Student: The target is phosphoribosyl-AMP cyclohydrolase: MAEQPLEIDFDKAGGVVPVVTQDYRSGRVLMVAYMNREAFAETVKTGRACYFSRSRNRLWRKGEESGNFQTIREIRLDCDADTILLRVDQHGDGAACHEGYESCFFRLLDGGRWVTSEPRKVDPAKYGSSYGHSSKGGAS

The starting binder is a nanobody, numbered sequentially: EVQLVESGGGVVQPGGSLRLSCVASRIIFSLSLMAWYRQTPGNQRDWLATIFPNGGTFYADSVKGRFTVSRDNAKNTVYLQMNSLRPEDTALYYCRDAEHDYWGQGTLVTVSS

Here is the predicted structure of the unmutated complex.
Amino acid sequence: MAEQPLEIDFDKAGGVVPVVTQDYRSGRVLMVAYMNREAFAETVKTGRACYFSRSRNRLWRKGEESGNFQTIREIRLDCDADTILLRVDQHGDGAACHEGYESCFFRLLDGGRWVTSEPRKVDPAKYGSSYGHSSKGGAS
Amino acid sequence: EVQLVESGGGVVQPGGSLRLSCVASRIIFSLSLMAWYRQTPGNQRDWLATIFPNGGTFYADSVKGRFTVSRDNAKNTVYLQMNSLRPEDTALYYCRDAEHDYWGQGTLVTVSS
């Protein structure tokens, strides 16, 4: 019986695949981002999540500046090999979201409106102040 | 702070085998992703192998089929079994955990006739 190659299909969507990142212990979905081949290789080599920022066209080593890095417990690949599930431990302040929430999915559709459904873990202004850069302290 | 102590290096002939060990302290070893690297003079450290907490492994193409990474959580130890050694495997070997930016002194492997 011939087995299918267990390779990630980066080519399907122009060199990147979507990545769902889930907290290993709670099962909570923390964020969705993307990886190209280089980002995936970096993730495997370091054991820390490294994404590919399509808007900046470069690697995004999650938490490198803020300390909110994510260490890898498991990597899973979906049935058609074009989507990655990262199961991680979230470090630092426990905020996967740049706005200081545990998860980027902090808005709930309620009565036709998008409402904030949980409190912030940390004031995002801390990041800009902590690193001496205004670019990280402008969180809304 | 984290302490990683590599050992098991030595001099071996081409085609020989060595087993490296890395003992870790001050980490939750059973939850840690561990990796092996090597470095030759004048070069950056090259990644060789990674072992996940669940036991899953990944290897660099240059060592796939010859090197095997394993772990013993009861001993807080990760191993690198190196078979079919070649002169180009001569290097200083390091282990690493995912949570800390720390390098130990490494262990020297010399492959020569």

Tutor: Every structure and binding outcome here is a computed prediction, not a measurement.

Student: Say we engineer Thr50 to Asp into the binder. Gain, loss, or no real change in binding?

Tutor: A large predicted loss. Thr50, in CDR2, hydrogen-bonds to the backbone of target Val44, and with Asp no reliable binding pose emerges. Charged Asp cannot donate a hydrogen bond as Thr does, which may be why.

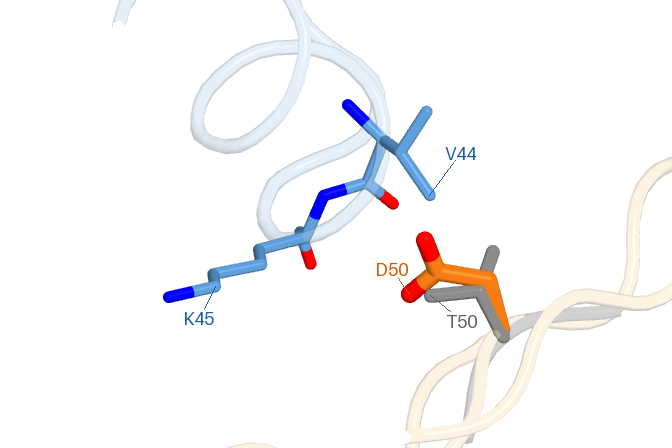
Thr50 to Asp is overlaid on the earlier pose, with the old side chain gray, the new one orange, and target Val44 and Lys45 blue. Only one of the repeated predictions is pictured each time, with dashes for its possible hydrogen bonds; the text follows the consensus of the predictions, so the two can differ.

Student: How does binding shift, if at all, with Phe52 to Tyr and Asp101 to Val?

Tutor: It is predicted to shift sharply downward. Phe52 rests against target Ile72 and Ile75, while Asp101 forms a salt bridge with target Arg48. This candidate cannot be placed with confidence, and either edit could be responsible.

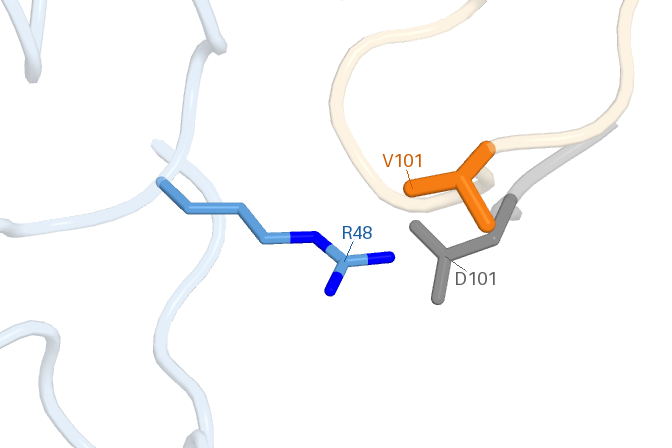
Asp101 to Val is overlaid on the earlier pose beside target Arg48.

Student: Gain, loss or no change from Phe52 to Tyr with Phe58 to Tyr?

Tutor: A large modelled loss, with no dependable pose. Both rings meet hydrophobic target residues, Phe58 touching Val44. Added hydroxyls may be unwelcome there, though their separate effects are unclear.

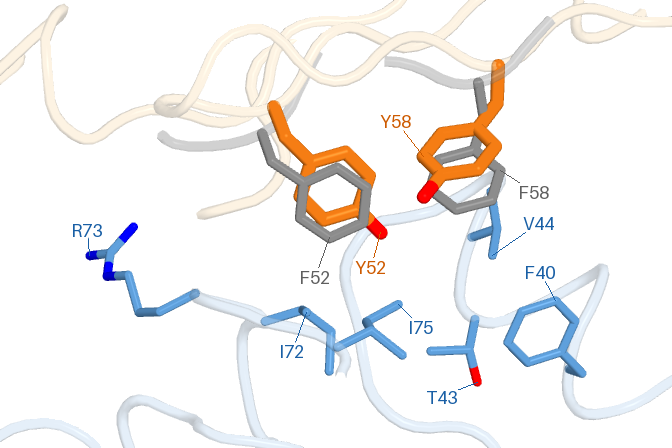
Phe52 to Tyr and Phe58 to Tyr appear with target Val44, Ile72 and Ile75.

Student: Say we introduce Leu31 to Arg and Gly56 to Ala. Gain, loss, or no real change?

Tutor: A predicted gain, making this candidate the best design so far. In CDR1, Arg31 lies against target Arg73 as Leu did, but brings positive charge near both that residue and target Arg25. Binder position 56 has no consistent contact before or after. These contacts don't explain the gain.

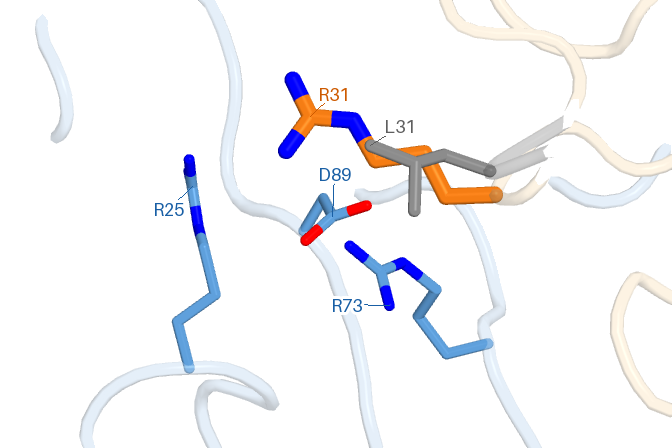
Leu31 to Arg appears with target Arg25, Arg73 and Asp89.

Student: Can you tell me how binding shifts with Phe58 to Leu?

Tutor: It shifts upward in the prediction, so the edit is carried forward. This CDR2 position touches target Val44 with either side chain. Leu stays hydrophobic with less bulk, and perhaps fits the valine more comfortably.

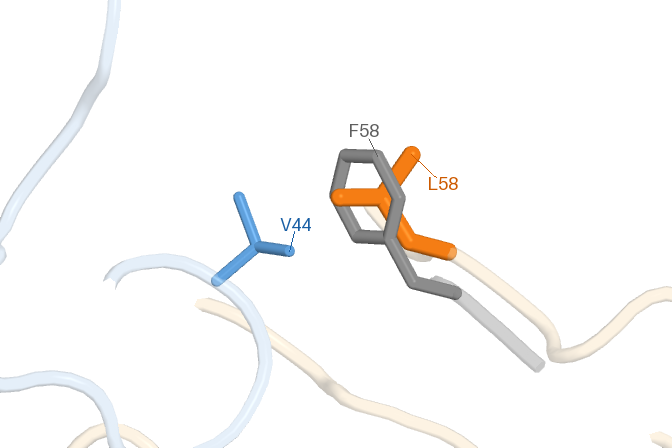
Phe58 to Leu appears beside target Val44.

Student: Gain, loss or no change from Leu33 to Phe and Glu99 to Phe?

Tutor: A large computed loss. Leu33 sits against target Gly47, while Glu99, in CDR3, touches target His91 and makes a backbone hydrogen bond to target Arg48. The candidate's pose is uncertain, and either new ring might crowd these contacts.

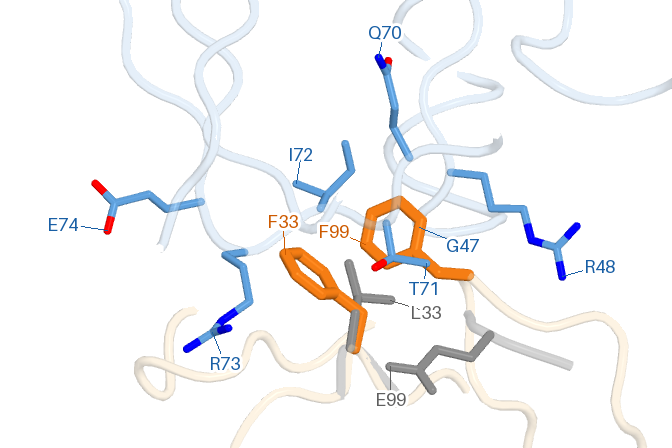
Leu33 to Phe and Glu99 to Phe are overlaid on the earlier pose near target Gly47, Arg48 and Thr71.

Student: Suppose we change Thr50 to Leu. Gain, loss, or no real change?

Tutor: A heavy predicted loss, without a trustworthy pose. Leu is larger and has no hydroxyl to offer the backbone of target Val44. As with Asp, the missing hydrogen bond is a plausible cause.

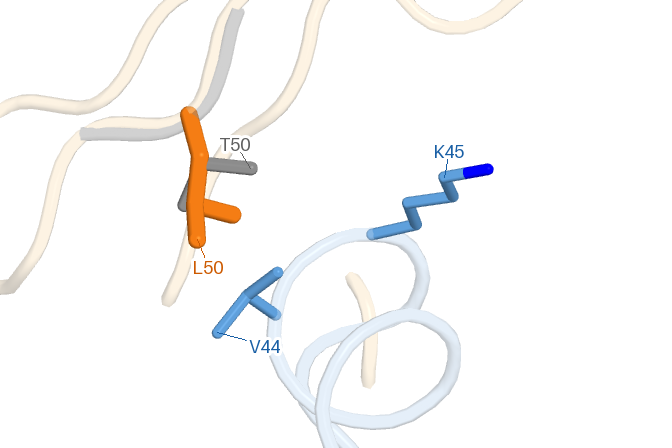
Thr50 to Leu is overlaid on the earlier pose beside target Val44 and Lys45.

Student: How does binding move, if at all, with Thr50 to Phe and Pro53 to Ala?

Tutor: Modelled binding moves far downward. Phe cannot make Thr50's hydrogen bond, and Ala replaces a proline that leans on target Arg73 and may stiffen CDR2. No convincing pose remains, and both edits could contribute.

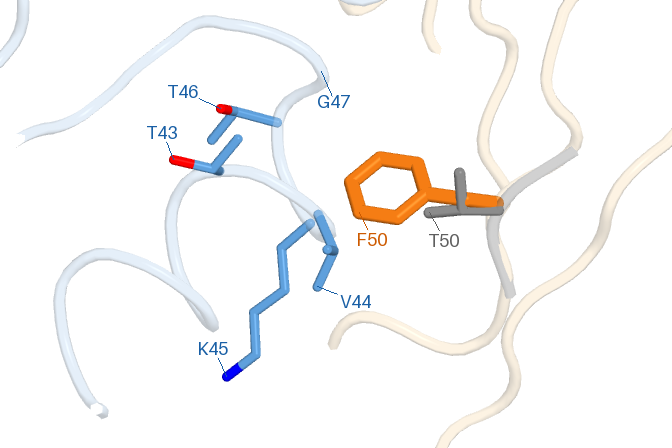
Thr50 to Phe is overlaid on the earlier pose near target Val44, Lys45 and Thr46.

Student: Gain, loss or no change from Ala98 to Ile?

Tutor: A large loss is expected. Ala98, in CDR3, nestles against target Gly47 and Thr71, with a backbone hydrogen bond to target Arg48. Ile leaves the pose unresolved, suggesting too little room for a branched side chain.

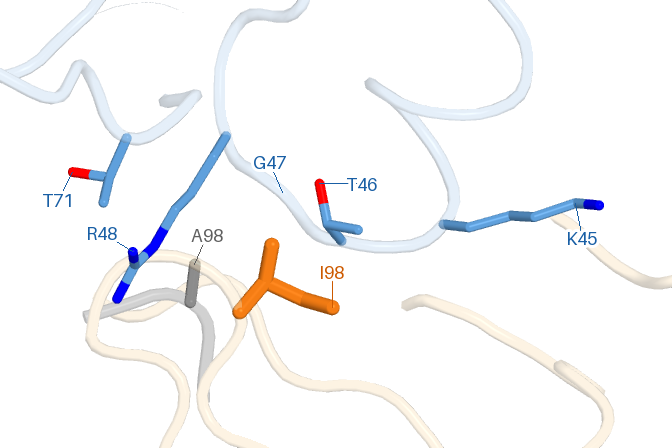
Ala98 to Ile is overlaid on the earlier pose near target Gly47, Arg48 and Thr71.

Student: Say we engineer in Ile28 to Thr and Asp101 to Phe. Gain, loss, or no real change?

Tutor: A computed gain, and both edits join the best design so far. Position 101 trades its salt bridge with target Arg48 for packing against target Thr46 and Arg48. An aromatic ring can lie along an arginine, which may repay the lost charge pairing. Binder position 28 makes no lasting contact either way, but its contribution cannot be excluded.

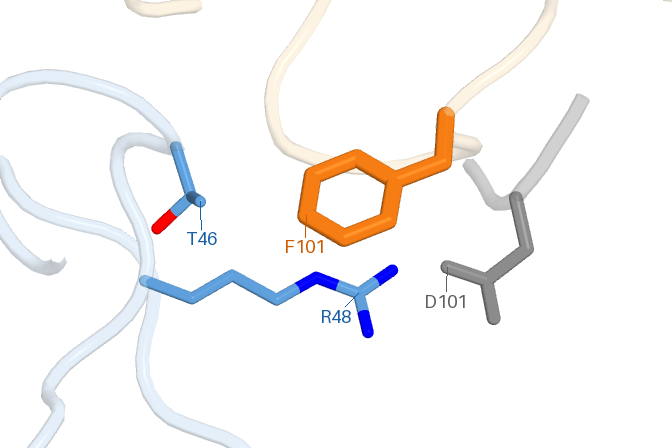
Asp101 to Phe appears with target Thr46 and Arg48.

Student: How does binding shift, if at all, with Ala98 to Leu?

Tutor: Steeply downward, by prediction. Ala's fit against target Gly47 and Thr71 gives way to an unreliable pose. Leu and Ile branch differently yet fare alike, so size is the likely problem.

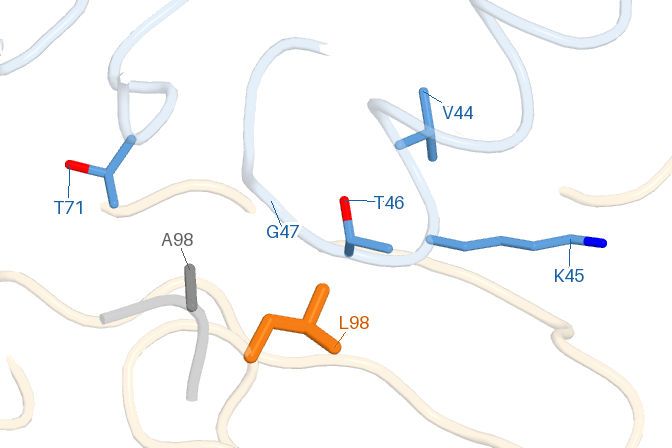
Ala98 to Leu appears with target Thr46, Gly47 and Thr71.

Student: Gain, loss or no change from Arg31 to Ser and Phe101 to Trp?

Tutor: A predicted loss. Ser31 still touches target Arg73 and removes the close like charges, while Trp101 meets target Thr46 and Arg48 as Phe does. The contacts reveal neither the cause nor the edit responsible.

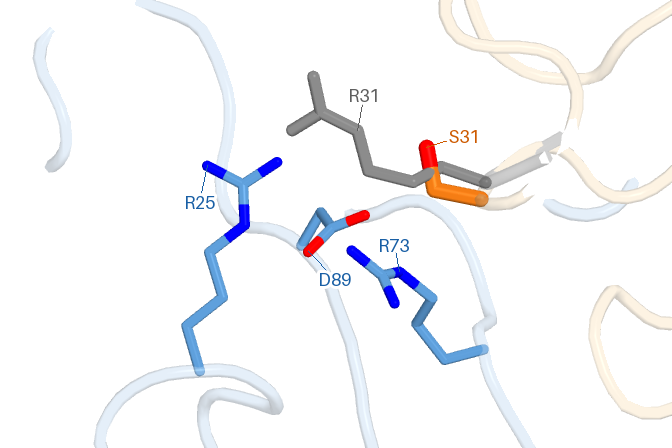
Arg31 to Ser appears with target Arg25, Arg73 and Asp89.

Student: Suppose we change Leu33 to Gln. Gain, loss, or no real change?

Tutor: A large modelled loss. Leu33, in CDR1, covers target Gly47, whereas the Gln candidate has no clear placement. Burying a polar amide there without suitable partners could be costly.

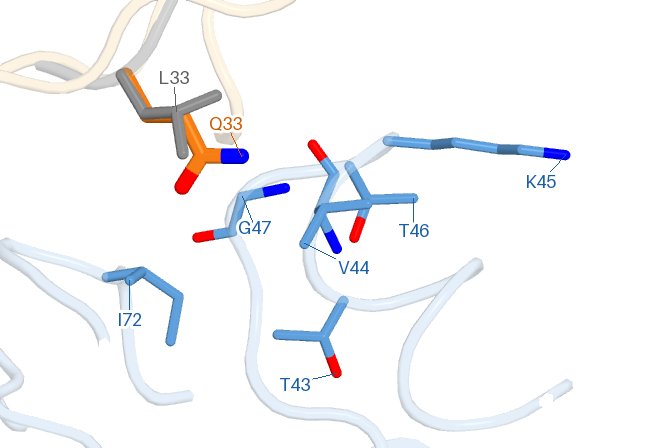
Leu33 to Gln is overlaid on the earlier pose near target Val44, Gly47 and Ile72.

Student: Can you tell me how binding shifts with Phe52 to Tyr alone?

Tutor: Predicted binding shifts far downward, and the pose becomes doubtful. One added hydroxyl is enough, perhaps because the spot beside target Ile72 and Ile75 is tight and nonpolar. This edit could also account for both earlier losses that include it.

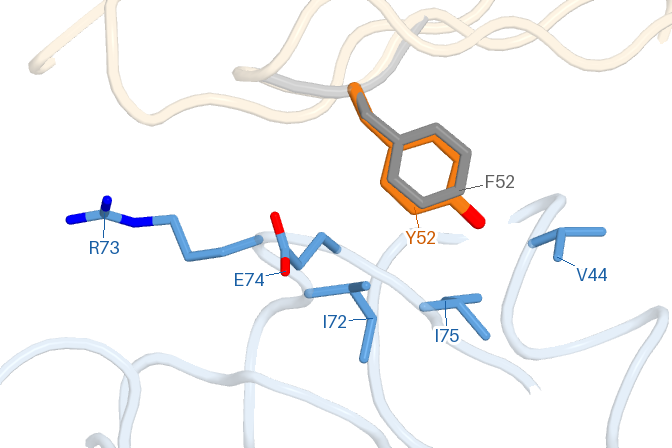
Phe52 to Tyr is overlaid on the earlier pose near target Ile72 and Ile75.

Student: Gain, loss or no change from Thr50 to Trp and Glu99 to Thr?

Tutor: A large computed loss, with no credible pose. Trp puts a bulky ring where Thr50 bonds to target Val44, consistent with the other losses at that position. Shortening Glu99 might also cost its contact with target His91.

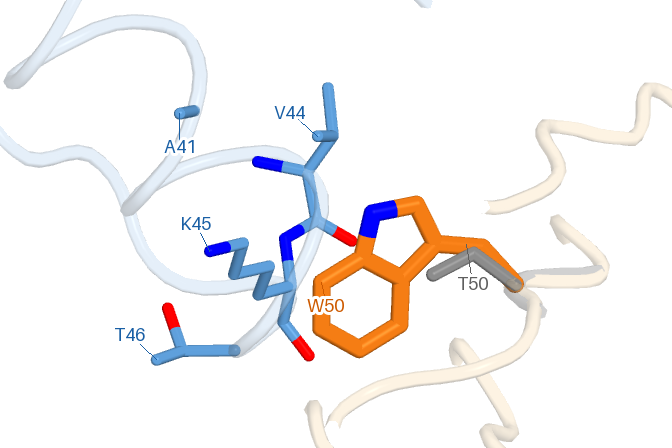
Thr50 to Trp is overlaid on the earlier pose near target Ala41, Val44 and Lys45.

Student: Say we introduce Phe52 to Asn and Asn54 to Leu. Gain, loss, or no real change?

Tutor: A large predicted loss, leaving the placement uncertain. Asn54 only grazes target Arg73 and Glu74, so removing Phe52's ring from the target's two isoleucines seems the likelier cause, though neither edit is isolated.

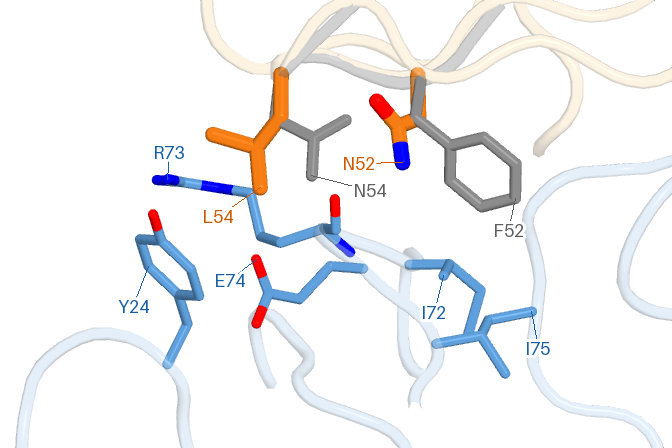
Phe52 to Asn and Asn54 to Leu are overlaid on the earlier pose near target Ile72, Arg73, Glu74 and Ile75.

Student: Which design is best overall?

Tutor: The one carrying Ile28 to Thr, Leu31 to Arg, Gly56 to Ala, Phe58 to Leu and Asp101 to Phe. Its predicted binding is far better than the starting design's, and its interface is confidently modelled.

Its sequence is: EVQLVESGGGVVQPGGSLRLSCVASRITFSRSLMAWYRQTPGNQRDWLATIFPNGATLYADSVKGRFTVSRDNAKNTVYLQMNSLRPEDTALYYCRDAEHFYWGQGTLVTVSS

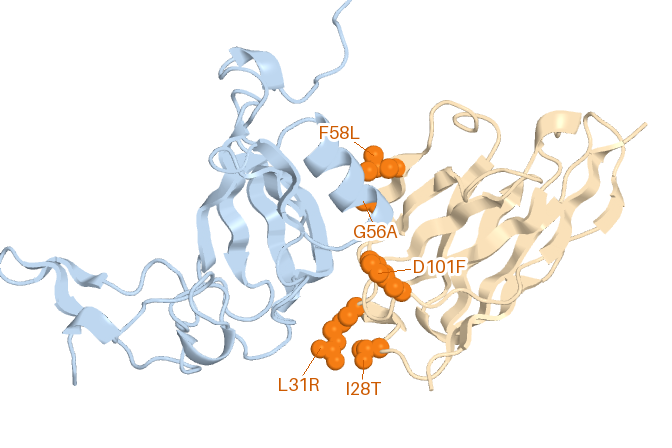
The whole final complex shows the target in pale blue and the binder in pale orange, with side chains that differ from the start as orange spheres.

Student: What does this target want from a binder?

Tutor: The predictions favor a close, largely hydrophobic fit. In CDR2, that means Thr50 hydrogen-bonding to the backbone of target Val44, Leu58 against that valine, and Phe52 on target Ile72 and Ile75. Over target Gly47, they favor nonpolar Leu33 and small Ala98.

Binder Phe101, on target Thr46 and Arg48, and binder Arg31, on target Arg73, are also favored, though only through paired edits. Glu99 contacts target Arg48 and His91 but is never edited alone, and framework Tyr37 and Trp47 meet target Lys45 with no alternatives tried.

The predictions argue against replacing Thr50, enlarging Ala98, or adding polarity at binder positions 33 and 52, where even the single hydroxyl of Tyr52 appears to be too much.